Engineer: The target is a YopX protein domain-containing protein from Campylobacter. Its site is a set of strands with neighboring loops and a helix, faced by a helical minibinder of 89 residues.

Target sequence: MKLKDFDFRIWDGKKYINNVKGGVYIHKINDYIKCLKRNQDCYDYEFELDDLDNSNLEIELFTGFYDKNGKKIFEGDILEYTRWCEQYMEDAEHSETIYEVVCFDTNGGLYSKLLNVEFGWFFEHFMNDKNNTIEEMSIIGNIHENKELLNVRL

Starting binder: GKLDEDVERYIGDREALEELADYVVENAEEGEDDLDMLLQVLAETEDPEEIVVVAEAVTRFYERNPGADGEILRDFKFLLVRKSRKLAR

Modelled complex:
Amino acid sequence: MKLKDFDFRIWDGKKYINNVKGGVYIHKINDYIKCLKRNQDCYDYEFELDDLDNSNLEIELFTGFYDKNGKKIFEGDILEYTRWCEQYMEDAEHSETIYEVVCFDTNGGLYSKLLNVEFGWFFEHFMNDKNNTIEEMSIIGNIHENKELLNVRL
Amino acid sequence: GKLDEDVERYIGDREALEELADYVVENAEEGEDDLDMLLQVLAETEDPEEIVVVAEAVTRFYERNPGADGEILRDFKFLLVRKSRKLAR
């Protein structure tokens, strides 16, 4: 992956911190990684970085995909799209709104999980969709700011 | 409709459905028509255990065939959502 294609966001247990002025910094030394932010109480001509407590930080990576509005899709995003299908249905309303959450597992890679299915199905091949249905999807929230979406949608 | 005759061979016959599912997963290059049959079962069945058989088969199919056509996967997702909503009523 080229650096220009890399992006991330960080959840601190209460909010995403990537929108603070001066940005968020990842400091990597060998096997050590530390998250830092610009001190907001110093003068503008003083560049100071504050350590963050890594114990509560969650990083969410850019998937490399964009939704239909051109927004970057990150791990933990909740996606919405409408599917129309007549092939397997007789004389019924043929449109469903489908909700999926973007998941990442270091062993299995990127996954999509259907949210409005009581059976809890996972798809390991999120990135192998030849028809690239992701461009038809819209980001409607994420697992941290929109937890209510994770438990409803039958 | 388009789901009439052939799907009835598998509805209510768990063993036949599992054999079809295993065949589809093992014969990925030739399994596209039989994958459509699994989706027809999903559309028609009211048995949660048959739904699980189909869902497991589709999942295993895409694990073995990550480059396969995504249109069938999208139809599977549609049918699964529709089925879950119908069973919840």

Analyst: Every structure and outcome discussed here comes from computation rather than measurement.

Engineer: The first step is Tyr62Leu, in binder helix 4, where the tyrosine rests against target His125. What happens?

Analyst: It is predicted to be tolerated, with no real change, so the starting design remains the running best. Leu62 has no lasting target contact, suggesting that the ring is dispensable here.

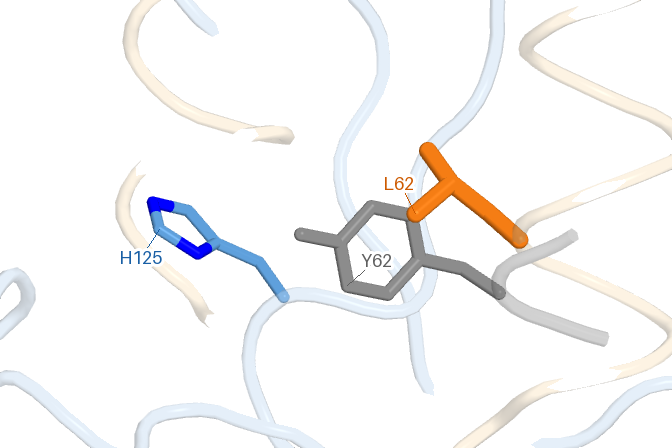
Tyr62Leu beside target His125, with the old side chain gray, the new one orange and target residues blue. In every panel, a dashed line is a polar contact in that particular model; the text follows the consensus of the predictions, so the two can differ.

Engineer: Binder Lys77, in helix 5, forms a salt bridge with target Glu100 and touches Leu114 and Phe123. What about Lys77Leu?

Analyst: That underperforms in silico and is dropped. No reliable pose emerges, but leucine cannot pair with a carboxylate, so losing the bridge is a likely cause.

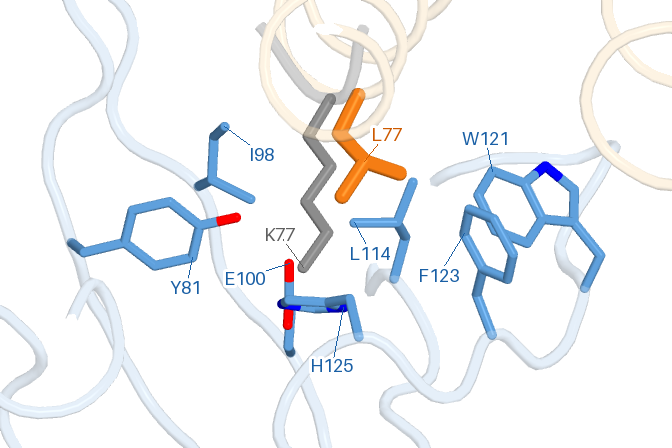
Lys77Leu with target Glu100, Leu114 and Phe123.

Engineer: Asp75Trp replaces a helix 5 aspartate that pairs with target Arg83 and lies against Tyr88. How does it fare?

Analyst: It is computed to be unfavorable and is set aside. Its placement is uncertain; the missing charge or the bulky indole could be responsible.

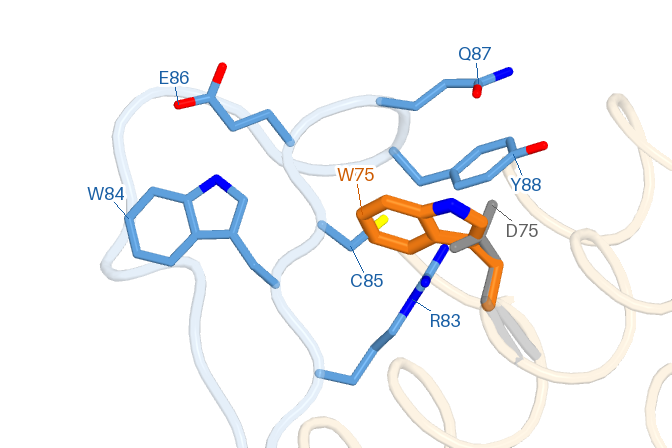
Asp75Trp overlaid on the earlier pose, near target Arg83, Cys85 and Tyr88.

Engineer: Arg74Ser and Arg82Gln come together in helix 5. Binder Arg74 bridges to target Asp129 but sits near the like-charged Arg83. Binder Arg82 bridges to target Glu96, touches Met89 and hydrogen-bonds to nearby backbone. The result?

Analyst: The pair is computed to be about neutral, and the running best stands. Ser74 hydrogen-bonds to target Arg83, and Gln82 to target Glu96 and the Glu93 backbone. Relieved repulsion may offset the lost bridges, though neither substitution is isolated.

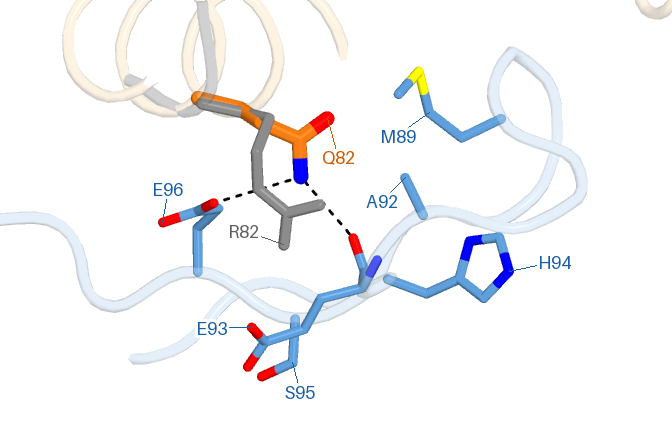
Arg82Gln with target Met89, Glu93 and Glu96.

Engineer: Binder Ser84, in helix 5, only grazes the target from Asn116 to Phe119. What does Ser84Leu do?

Analyst: It outperforms in silico and becomes the running best. Leu84 settles against target Val117 and Leu154, probably covering nonpolar surface that a small, polar serine leaves exposed.

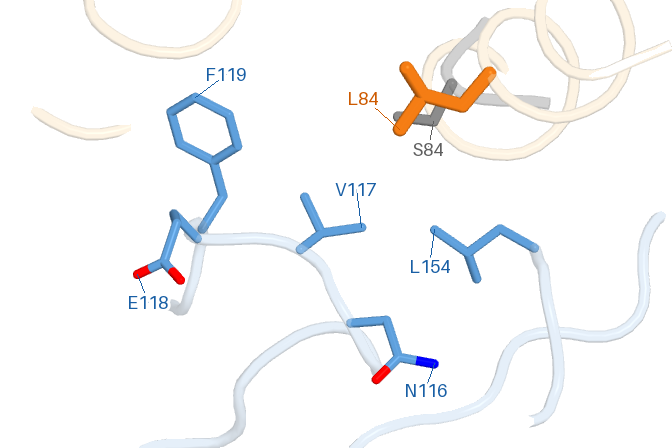
Ser84Leu with target Val117, Phe119 and Leu154.

Engineer: In that design, binder Lys77 pairs with target Glu100 and leans on Trp121. And Lys77Ala?

Analyst: It is predicted to be severely damaging and is discarded, with no dependable pose. Both leucine and alanine fall short here, which points to a need for lysine's charge, perhaps along with its reach.

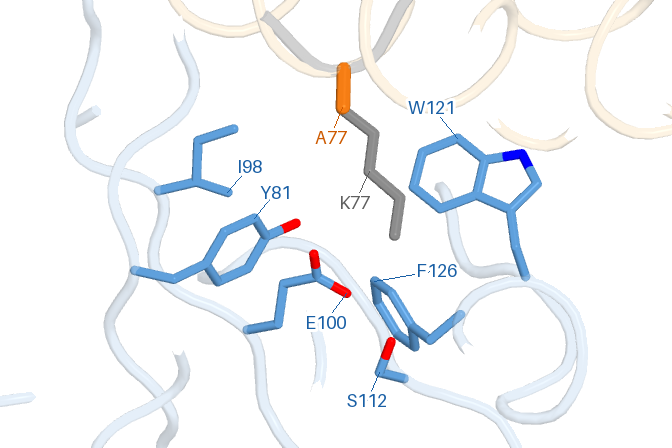
Lys77Ala overlaid on the earlier pose, near target Tyr81, Glu100 and Trp121.

Engineer: Its neighbor, binder Phe76, also lies against target Trp121. How does Phe76Leu compare?

Analyst: It underperforms by a wide margin in silico, so phenylalanine stays. The new contacts are uncertain, but a flat aromatic ring plausibly fits the target's indole better than a branched side chain does.

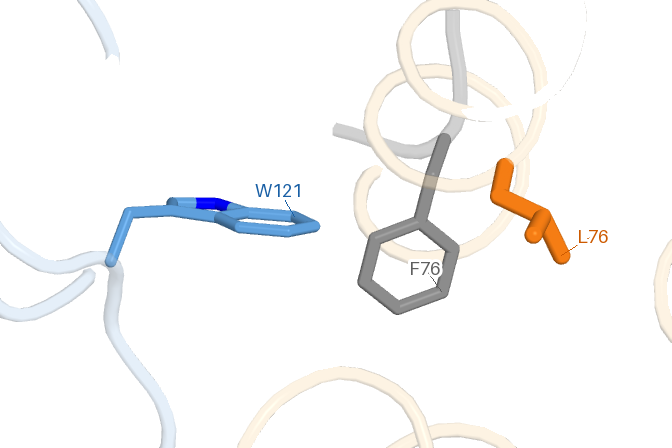
Phe76Leu beside target Trp121.

Engineer: Leu84Met changes the binder residue touching target Val117 and Leu154. What follows?

Analyst: This step is computed to be unfavorable, and leucine is kept. Met84 merely brushes target Leu154. Taken with serine, this suggests that the patch suits leucine's branched shape as well as its nonpolar character.

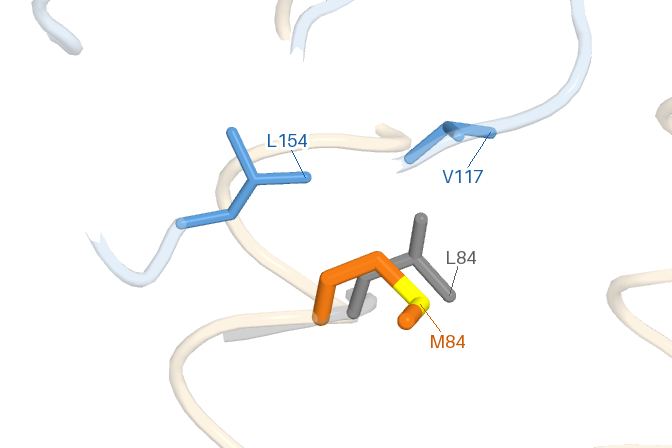
Leu84Met with target Val117 and Leu154.

Engineer: Next are Gln40Glu and Phe78Leu. Binder Gln40, in helix 3, touches target Tyr88. Binder Phe78, in helix 5, sits among target Arg83, Cys85, Met89 and His94 through Glu96.

Analyst: Together they are predicted to be very damaging, and neither is retained. The binder cannot be placed with confidence. Leucine may underfill the ring's space, or the added charge may be unwelcome; this step cannot separate the two.

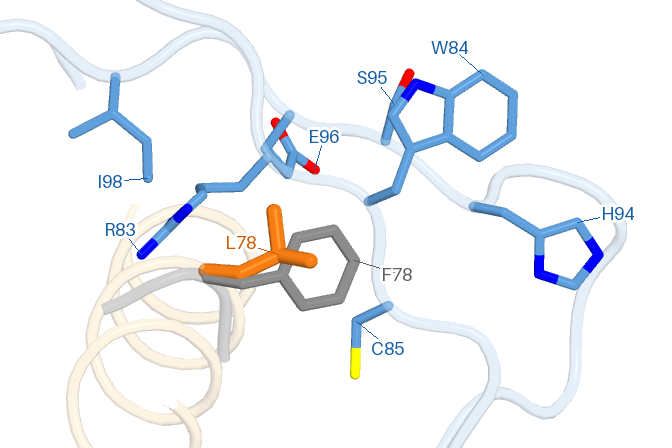
Phe78Leu overlaid on the earlier pose, near target Arg83, Cys85, His94 and Glu96.

Engineer: What of Leu39Glu with Ala55Ile? Binder Leu39, in helix 3, meets target Tyr88, and binder Ala55, in helix 4, meets target Phe119.

Analyst: The combination is computed to be strongly unfavorable and is dropped. With no trustworthy pose, the reasons are tentative: glutamate puts charge into a nonpolar contact, and isoleucine may crowd a space sized for alanine.

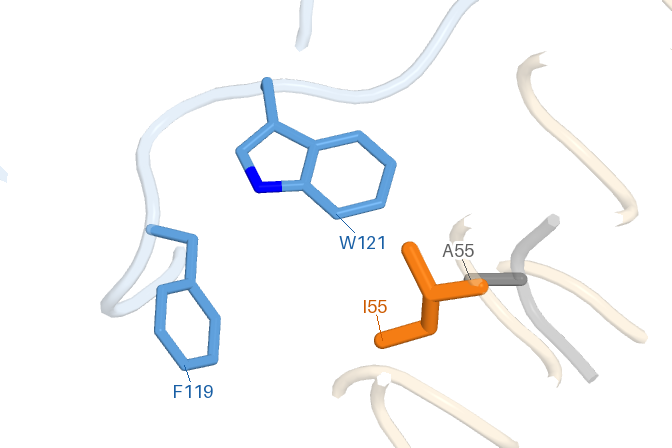
Ala55Ile with target Phe119 and Trp121.

Engineer: Leu80Ala shortens a helix 5 side chain that only skims target Leu114 and Phe119. What is the effect?

Analyst: The variant underperforms in silico, so Leu80 remains. Ala80 makes no persistent target contact. Such faint contacts do not readily explain the result.

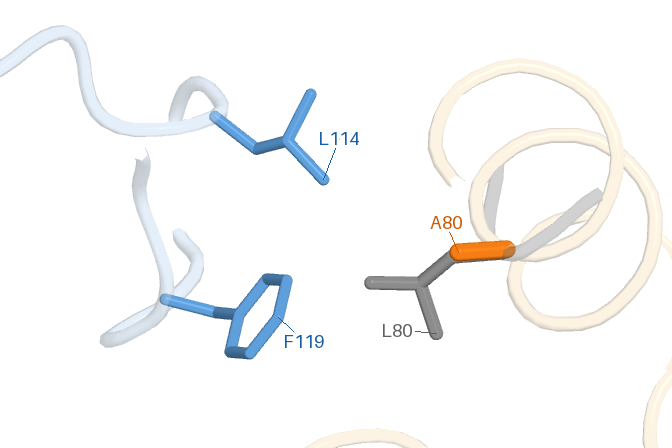
Leu80Ala with target Leu114 and Phe119.

Engineer: Binder Glu63, in helix 4, just reaches target Phe122. How about Glu63Asn?

Analyst: It is predicted to be advantageous and joins Leu84 in the running best. Asn63 hydrogen-bonds to the backbone of target Gly120, while binder Thr59 gains contact with target Trp121 and binder Gly70 bonds backbone to backbone with target Asn128. A shorter, neutral side chain may let this face sit closer.

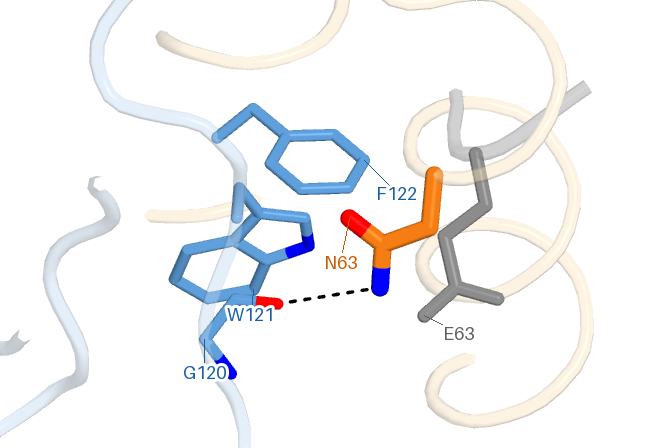
Glu63Asn with target Gly120, Trp121 and Phe122.

Engineer: Binder Tyr62 now has only a glancing contact with target Trp121. What does Tyr62Gln give?

Analyst: It underperforms heavily in silico and is not adopted. Gln62 hydrogen-bonds to target His125, but binder Glu56 loses target Phe119, and binder Thr59 loses target Trp121. Since leucine is tolerated in the starting design, this position may need hydrophobic bulk to seat helix 4.

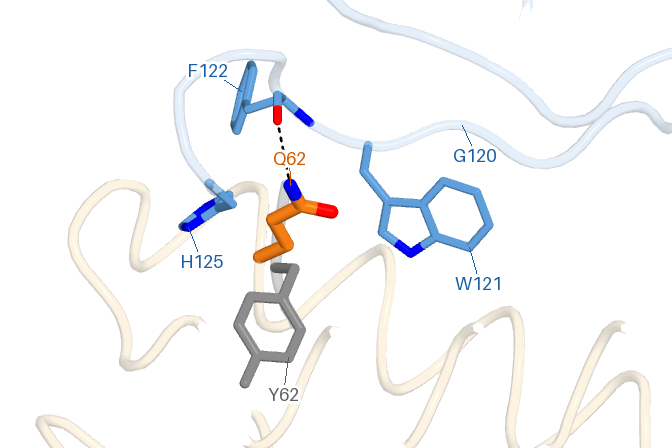
Tyr62Gln with target Trp121, Phe122 and His125.

Engineer: Thr59Trp comes with Leu73Gln. Binder Thr59, in helix 4, touches target Phe119 and hydrogen-bonds to Trp121. Binder Leu73, in helix 5, lies against target Trp121 and His125. How do they do?

Analyst: They are computed to be highly unfavorable, leaving the running best unchanged. Trp59 touches target Phe119 and Phe122 but lacks the hydrogen bond, and Gln73 keeps target Trp121 but loses His125. Either the added bulk or the added polarity could disturb the fit.

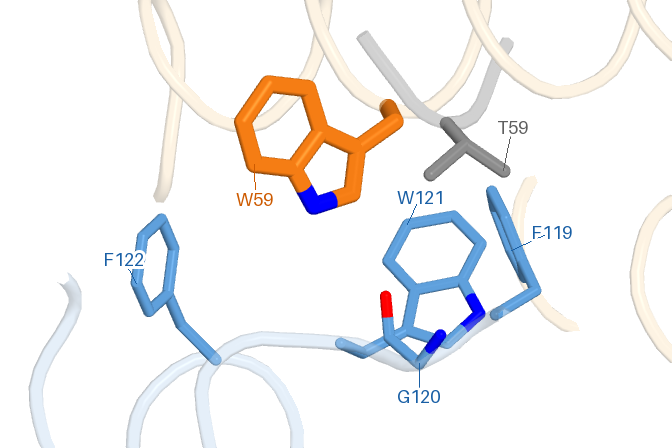
Thr59Trp with target Phe119, Trp121 and Phe122.

Engineer: Glu71Asp and Arg74Gly lie early in helix 5. Binder Glu71 touches target Lys130, and binder Arg74 still bridges to target Asp129 while close to Arg83. What is predicted?

Analyst: The pair outperforms the running best in silico, and both are carried forward. Asp71 hydrogen-bonds to the backbone of target Lys130, though it lies near the like-charged Asp129. The backbones of both new residues hydrogen-bond to target Arg83, while binder Asn63 loses its bond to target Gly120. Removing repulsion between the arginines may help, but the earlier pair containing Arg74Ser is neutral, and neither substitution can be credited alone.

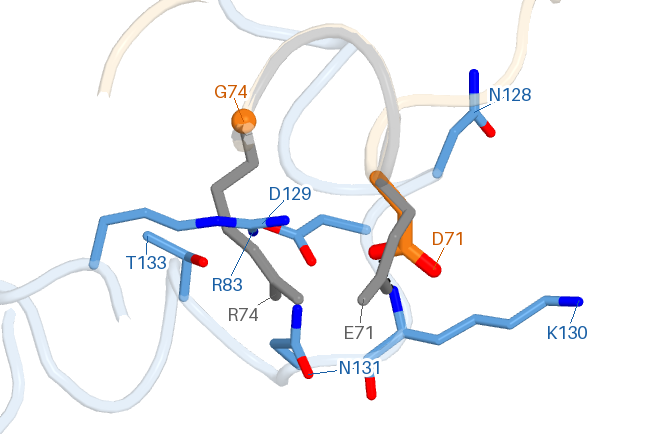
Glu71Asp and Arg74Gly with target Arg83, Asp129 and Lys130.

Engineer: Which design is best overall?

Analyst: The one carrying Glu63Asn, Glu71Asp, Arg74Gly and Ser84Leu. It far outperforms the start in silico, and its interface is modelled with confidence.

Final binder: GKLDEDVERYIGDREALEELADYVVENAEEGEDDLDMLLQVLAETEDPEEIVVVAEAVTRFYNRNPGADGDILGDFKFLLVRKLRKLAR

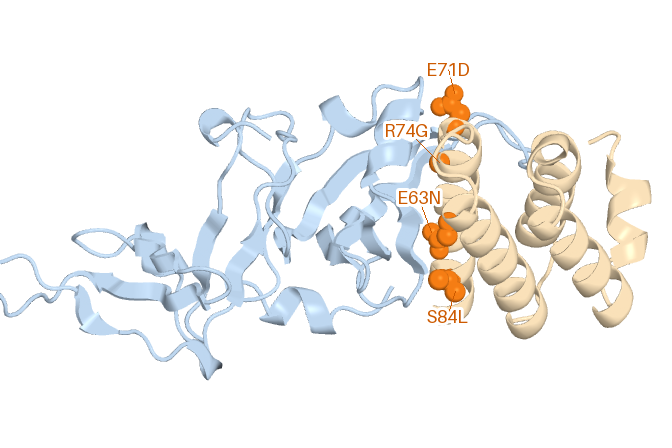
The final complex, with the target pale blue, the binder pale orange and side chains that differ from the start as orange spheres.

Engineer: So what does this target want from a binder?

Analyst: The predictions favor an interface built on binder helix 5. The clearest preferences are a positive Lys77 facing target Glu100, an aromatic Phe76 against target Trp121, and a branched, nonpolar Leu84 on target Val117 and Leu154. They also favor keeping binder Leu80, and Asp75 opposite target Arg83. In helix 4, they favor a hydrophobic residue at 62 and asparagine over glutamate at 63.

Paired substitutions give less certain support for binder Phe78 against the target's strands, Leu39 and Gln40 on target Tyr88, and Ala55, Thr59 and Leu73 around target Phe119 and Trp121. The same caution applies to the smaller Asp71 and Gly74 near target Arg83. The predictions argue against removing the charge at binder position 77, trimming 76 or 80, putting tryptophan at 75, or trading hydrophobic bulk at 62 for a polar amide, even when it gains a hydrogen bond.